The binder covered a surface of loops, strand segments and a short stretch of helix on a histidine phosphatase family protein from Parenemella sanctibonifatiensis. The structures described here were modelled, and every effect on binding is a prediction drawn from them.

The target, possibly one domain of the full protein: MPLDGNAAGASRVVASRTSSWRYAVKRQRQLWLLRHAEAAQPAARDLDRPLTERGQRQAAQLGETLAASNVLVDLVLCSPARRTRETLAGLTLAPEPEVRIVGGIYEAGVDTLHELVREIDETATTVLMVGHAPGIPGLLHALADADSTTRLAPVAHHYPPATAVRLVSPLRWQQWDQAYLSQVQLPQA

The starting 67-residue minibinder: SNIDLTPFRDEEGRQMIRVRVDERELDVDVDDEESKEEFLKANRALPDPATRRETMEQFFEVLNELP

Predicted structure:
């Protein structure tokens, strides 16, 4: 285990394996904000609501999109709800990132989520947060800089299940206040 | 607008990006937080929104390609 934050790890400009993370200095930080995929009707406990079959397909399709774009997630912050955990599993991320189940994401307000971002271990460079509405869309709006407005339009009033966005910044996690919205991935019909 | 971002190493071996937007120029030390904050502030001050977005896009592209 290269890091006790449980993840594996350059600037190996050359395409290389996971063992080289600590040799490359990554100067760009990426935060992916994912609302869990479509979930079934309420269960006896909200935390136990599973994905629907459509939700499972949504997660798989998003995972394929991330893989095709060479997105290499090294840390996941995931809500403990079944639907967020099943969404994460459906992405089939490879190589496998460090995963932290974070109770504070479940039904969290924006300020709580923002603080979680600022507390991300500085060795992590591509982080995925899997959570819920309205917290995840709210965090996007709090972090998106003034030049993100065009990309915000599709998610300004709706953030459907299985929507993922990418925010990027050259700054350390502790300094995250505004970031550039560089991608919006809406679910396929 | 005429936008050019060129990576280079300075005399001390620091990894830099020279950002040129029309007649404006700024050198960014990619490992220095204050330098990066200065770039973000300078970019936000550019008058044309399309120029600001394109400069950001190219900046992240160059950052991603650095050794």
């Amino acid at each position: 285990m290269p890091l006790d934050g449980n993840a594996a790890g350059a600037s190996r400009v050359v395409a290389s394996r996971t063992s080289s993370w600590r040799y490359a200095v990554k100067r760009q930080r990426q935060l992916w904000l994912l609302r869990h995929a479509e979930a079934a009707q309420p269960a006896a406990r909200d935390l136990d609501r599973p994905l629907t079959e459509r939700g499972q397909r949504q997660a798989a399709q998003l995972g394929e999109t991330l893989a095709a774009s060479n997105v290499l997630v090294d840390l996941v912050l995931c809500s403990p709800a079944r639907r967020t955990r099943e969404t994460l599993a459906g992405l089939t991320l490879a190589p496998e990132p460090e995963v932290r189940i974070v109770g504070g994401i479940y039904e969290a307000g924006v300020d709580t989520l923002h603080e979680l971002v600022r507390e991300i271990d500085e060795t992590a460079t591509t982080v995925l947060m899997v959570g819920h509405a309205p917290g995840i869309p709210g965090l996007l709006h709090a972090l998106a800089d003034a030049d993100s407005t065009t990309r915000l339009a599709p998610v300004a009033h709706h953030y459907p299940p299985a929507t993922a966005v990418r925010l990027v910044s050259p700054l350390r996690w502790q300094q995250w206040d505004q970031a550039y919205l560089s991608q919006v991935q809406l679910p396929q019909a | 607008s005429n936008i050019d971002l060129t990576p280079f190493r300075d005399e001390e071996g620091r990894q830099m990006i020279r950002v040129r937007v029309d007649e404006r120029e700024l050198d960014v030390d990619v490992d220095d937080e204050e330098s990066k904050e200065e770039f973000l502030k300078a970019n936000r001050a550019l008058p044309d929104p399309a120029t600001r977005r394109e400069t950001m896009e190219q900046f992240f592209e160059v950052l991603n390609e650095l050794p």

The binder's first helix lay against the target's P170, L171 and R172. Its second helix reached from the target's D147 and R151, past Y180, to R27 and Q28. Each candidate was compared with the parent sequence, the best design up to that point.

## Candidate 1: R53L

R53L was predicted to diminish binding. The binder's R53, in the second helix, had rested against the target's D147, and with leucine there the complex could not be modelled reliably. Losing a positive charge near an aspartate may have mattered in this background.

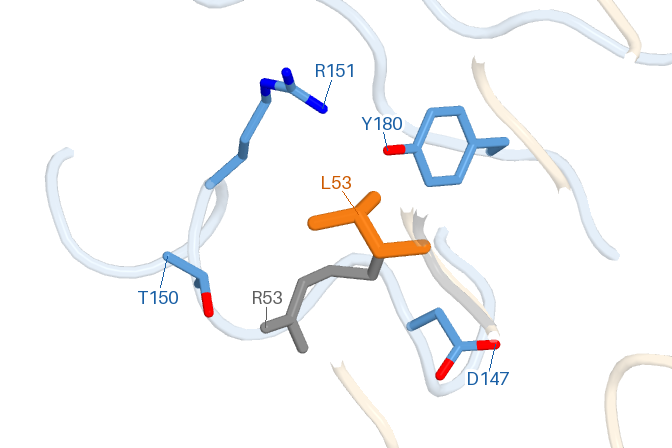
R53L overlaid on the parent's pose near D147, T150, R151 and Y180, with the old side chain gray, the new one orange and target residues blue. These views use one predicted model apiece and draw its polar contacts as dashes; the description keeps to bonds found in a majority of the models.

## Candidate 2: Q58R

With Q58R, predicted affinity stayed about level. Neither glutamine nor arginine at this second-helix position kept a lasting contact with the target, so the added charge apparently had no partner. The parent sequence was retained.

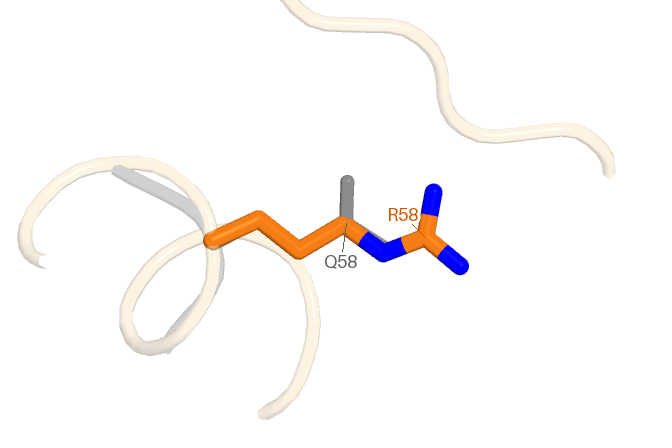
Q58R, with no target residue near enough to be shown.

## Candidate 3: K36F

K36F gave a poorer predicted binder. The first-helix lysine had lain against the target's P170 and hydrogen-bonded to its backbone, although it also sat near the like charge of the target's R29. Phenylalanine removed both the repulsion and the hydrogen bond, and no dependable binding mode emerged. Its rigid ring may have been too bulky.

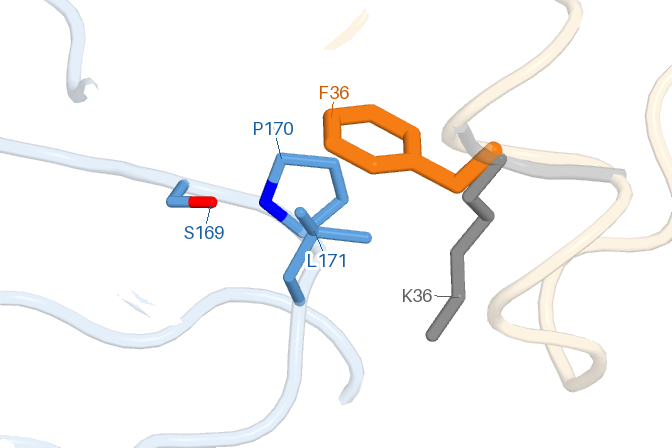
K36F overlaid on the parent's pose beside S169, P170 and L171.

## Candidate 4: E37K+R52I

Computed binding went down with E37K+R52I. The binder's E37 had leaned on the target's L171, while its R52 had formed a salt bridge with D147. Isoleucine could not keep that bridge, a plausible cost, but the candidate's placement was uncertain and neither substitution was tested alone.

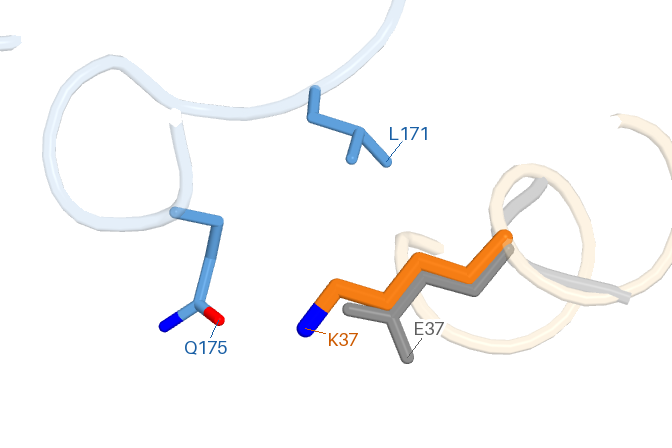
E37K overlaid on the parent's pose near L171 and Q175.

## Candidate 5: E33T+L63I

E33T+L63I was computed to be unfavorable. The binder's E33 had touched the target's L171 and R172 and hydrogen-bonded to the R172 backbone, while its L63 had rested on R27. No trustworthy arrangement was found for the candidate. Both new residues branch close to the backbone, which helices tolerate less well, and either could have been responsible.

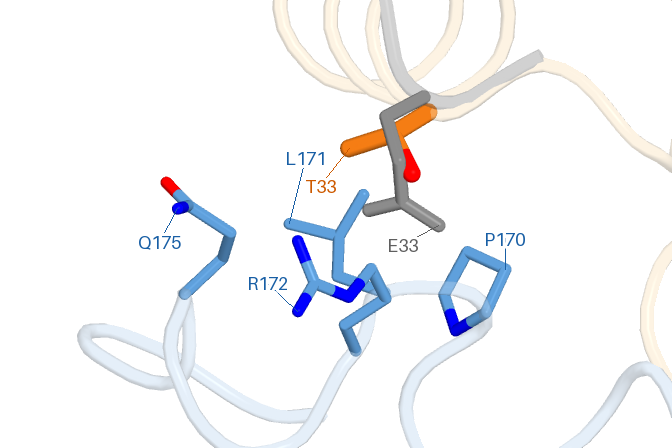
E33T overlaid on the parent's pose beside P170, L171, R172 and Q175.

## Candidate 6: E37D+N43A

Predicted affinity fell with E37D+N43A. In the first helix, E37 had contacted the target's L171 and N43 had only grazed D147. Aspartate keeps the charge of glutamate but is shorter, so it may have offered L171 less nonpolar surface. The docking was too uncertain to confirm this or to exclude an effect of N43A.

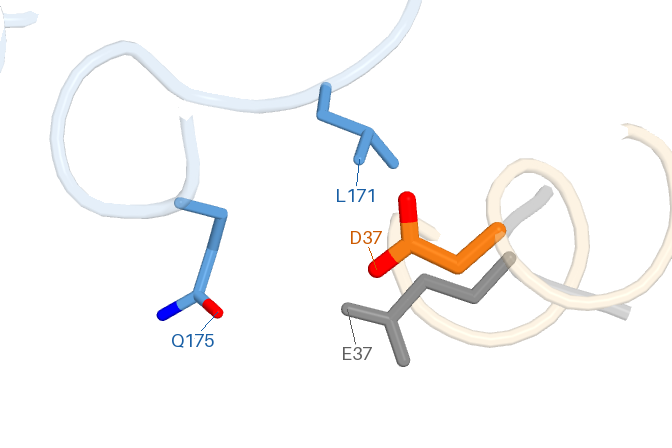
E37D overlaid on the parent's pose near L171 and Q175.

## Candidate 7: P49L+M56I

P49L+M56I was a poorer predicted binder and was also dropped. The binder's P49 had been at the fringe of the target's D147, whereas M56 had lain against Y180. Flexible methionine can mold itself to an aromatic ring in a way that isoleucine may not. With two changes and no well-defined complex, that explanation remained tentative.

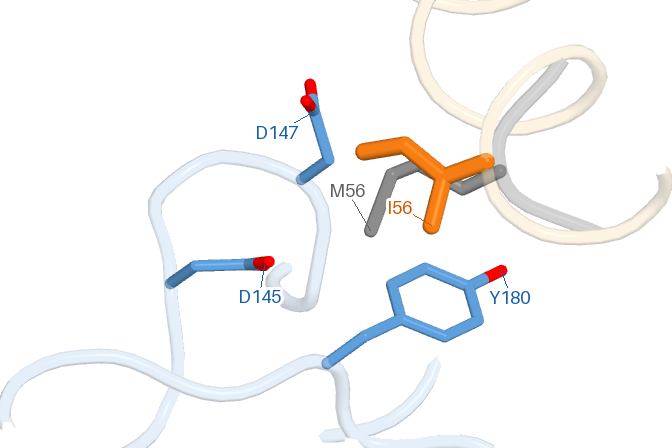
M56I overlaid on the parent's pose near D145, D147 and Y180.

## Candidate 8: K36L

K36L was predicted to boost binding greatly. Leucine gave up the lysine's backbone hydrogen bond, but nestled against both P170 and L171 of the target and carried no charge to oppose R29. The binder shifted: its E33 left L171 and gained a salt bridge with R172, and its L63 reached Q28.

Phenylalanine had also removed the charge, without benefit, so the size and shape of leucine probably mattered as well. This candidate became the parent sequence.

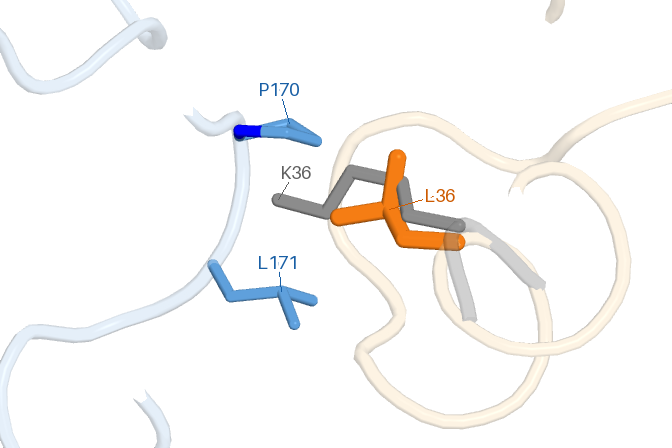
K36L beside the target's P170 and L171.

## Candidate 9: L63Y

Computed binding went down sharply with L63Y. Near the end of the second helix, L63 had by then been fitted against the target's R27, Q28 and P170. Tyrosine left the binder without a convincing placement, perhaps because its long, rigid ring could not occupy the same space.

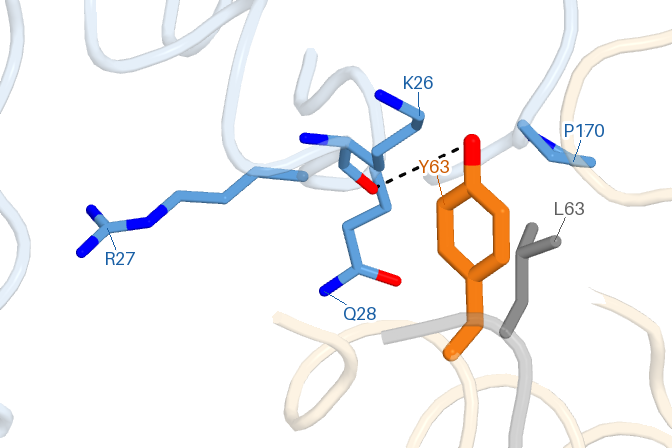
L63Y near K26, R27, Q28 and P170.

## Candidate 10: R52G+F60N

R52G+F60N was computed to be highly unfavorable. Glycine erased the salt bridge from the binder's R52 to the target's D147. Asparagine replaced the ring of F60, which had sat among the target's Q28, V168, S169, P170 and Y180. The complex became ill-defined, and either loss could have contributed.

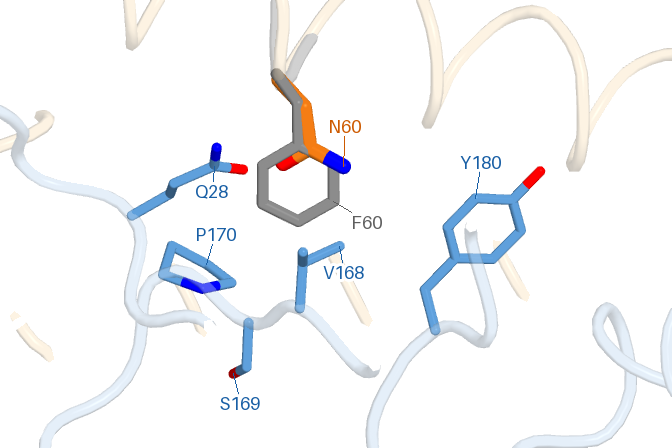
F60N overlaid on the parent's pose among Q28, V168, S169, P170 and Y180.

## Candidate 11: F60D

Predicted affinity fell steeply with F60D. This single substitution put a small, charged side chain where the binder's ring had covered the target's V168, P170 and Y180, and no reliable complex resulted. Aspartate would fill little of that largely nonpolar site and would be costly to strip of water, which suggested that F60 served as a hydrophobic anchor.

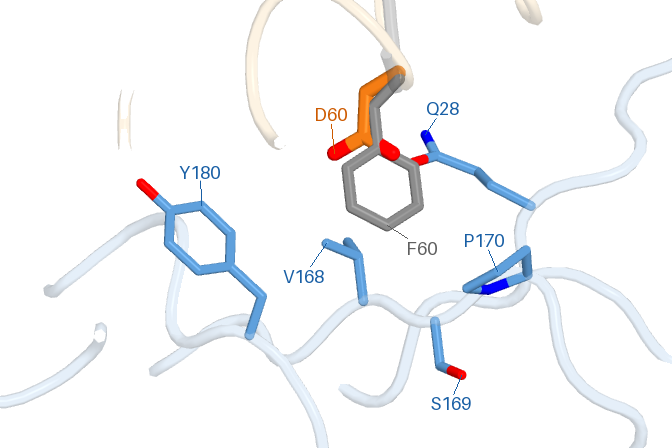
F60D overlaid on the parent's pose among Q28, V168, S169, P170 and Y180.

## Candidate 12: R53L

R53L, now made alongside K36L, gave a far better predicted binder. Where arginine had rested on the target's D147, leucine settled against S148 and R151, plausibly using the nonpolar stem of R151 without placing a like charge beside it. The binder shifted again, so that its E33 regained L171 and its E57 lost both its hydrogen bond and its packing with Y180.

The same substitution had been computed as unfavorable in the starting design, which differed only at position 36. A better-seated first helix may have let the second profit from leucine. R53L joined the parent sequence.

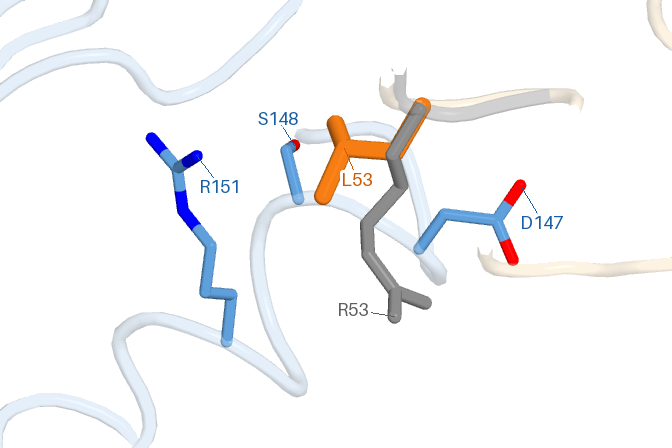
R53L near D147, S148 and R151, with the old binder overlaid on the new pose.

## Candidate 13: P67F

P67F was predicted to diminish binding. The binder's terminal proline had made a backbone hydrogen bond to the target's R27. Phenylalanine instead lay against K26 and R27, while the binder moved and its L63 lost touch with Q28. The new packing apparently did not repay those losses.

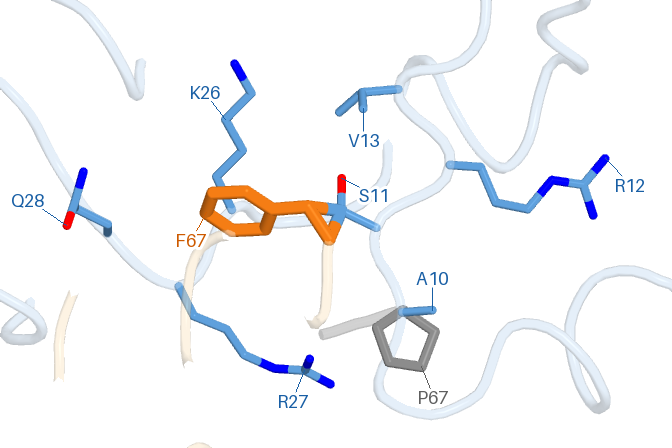
P67F near K26, R27 and Q28, with the old binder overlaid on the new pose.

## Candidate 14: P49R+F60N

P49R+F60N was a much poorer predicted binder. The binder's P49 had only brushed the target's D147, whereas F60 had been central to the interface, and the candidate found no credible position on the target. Removing the ring was the likelier cause, given the result with F60D, although P49R was not tested separately.

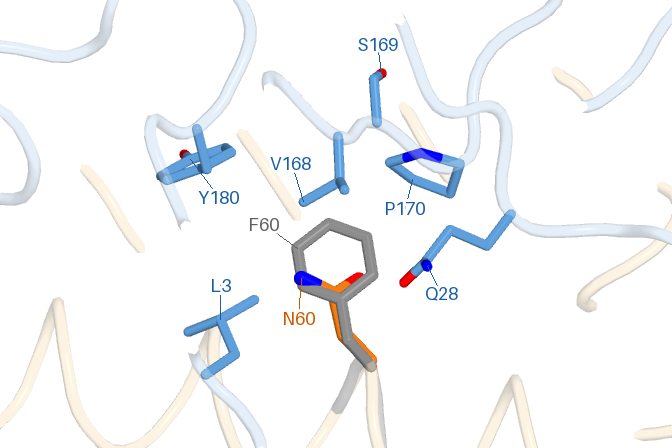
F60N overlaid on the parent's pose near Q28, V168, S169, P170 and Y180.

## Candidate 15: E33Q+E37K

Predicted affinity rose with E33Q+E37K. The binder's Q33 kept its contacts with the target's L171 and R172, including the backbone hydrogen bond, but gave up the R172 salt bridge and the contact with Q175. K37 still leaned on L171 and now also touched and hydrogen-bonded to Q175. Farther along the first helix, R44 gained a hydrogen bond to the target's Q178.

The new hydrogen bonds may have outweighed the lost bridge, though neither substitution could be credited alone. E37K had earlier fared poorly, but with R52I and in a different background. Both substitutions were carried forward.

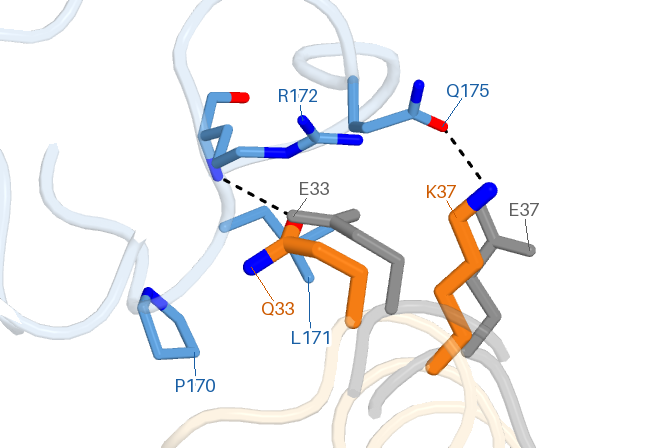
E33Q+E37K beside P170, L171, R172 and Q175.

## Candidate 16: L36G

L36G was computed to be strongly unfavorable. Glycine removed the side chain that had covered the target's P170 and L171, and the binder's placement became doubtful. It probably left a gap and may also have loosened the first helix. Of the residues tried here, only the medium-sized, aliphatic leucine appeared to fit this nonpolar spot well.

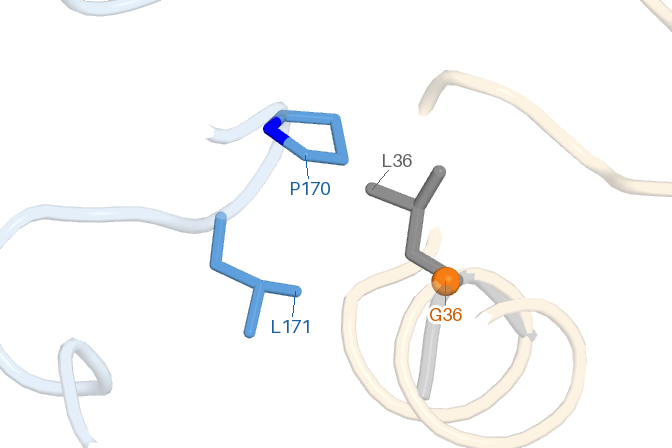
L36G overlaid on the parent's pose beside P170 and L171.

## The design and its target

The best design overall was candidate 15, carrying E33Q+K36L+E37K+R53L. It was a far better predicted binder than the starting design, and its interface was modelled with confidence.

Its sequence: SNIDLTPFRDEEGRQMIRVRVDERELDVDVDDQESLKEFLKANRALPDPATRLETMEQFFEVLNELP

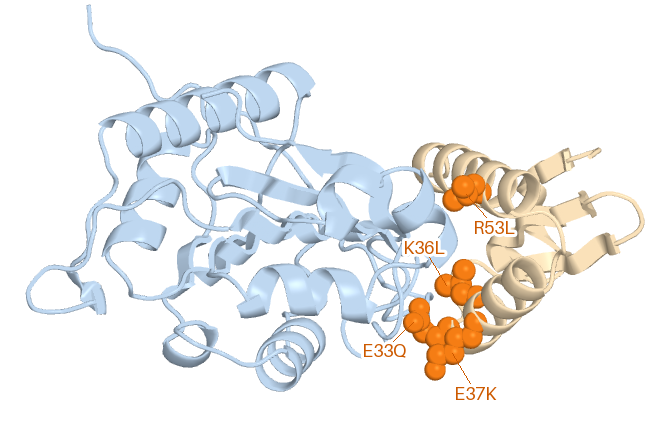
The final complex, with the target pale blue, the binder pale orange and the side chains changed from the start shown as orange spheres.

The predictions favored a hydrophobic center built around the target's V168, P170, L171 and Y180. On the binder, this meant phenylalanine at 60 and leucine at 36 and 63, supported by L40, M56 and F59. Leucine at 53, against the target's D147, S148 and R151, was favored only once L36 was present.

Around that center, the favored design used long polar side chains: Q33 and K37, introduced together, for the target's R172 backbone and Q175, and R44 for Q178. It also kept salt bridges from the binder's D31, R52 and E57 to the target's R27, D147 and R151, respectively, although none was tested in isolation.

The predictions argued against small polar or charged residues at 60, against lysine, glycine or phenylalanine at 36, and against tyrosine at 63. They also disfavored trading P67 and its backbone hydrogen bond for a phenylalanine ring.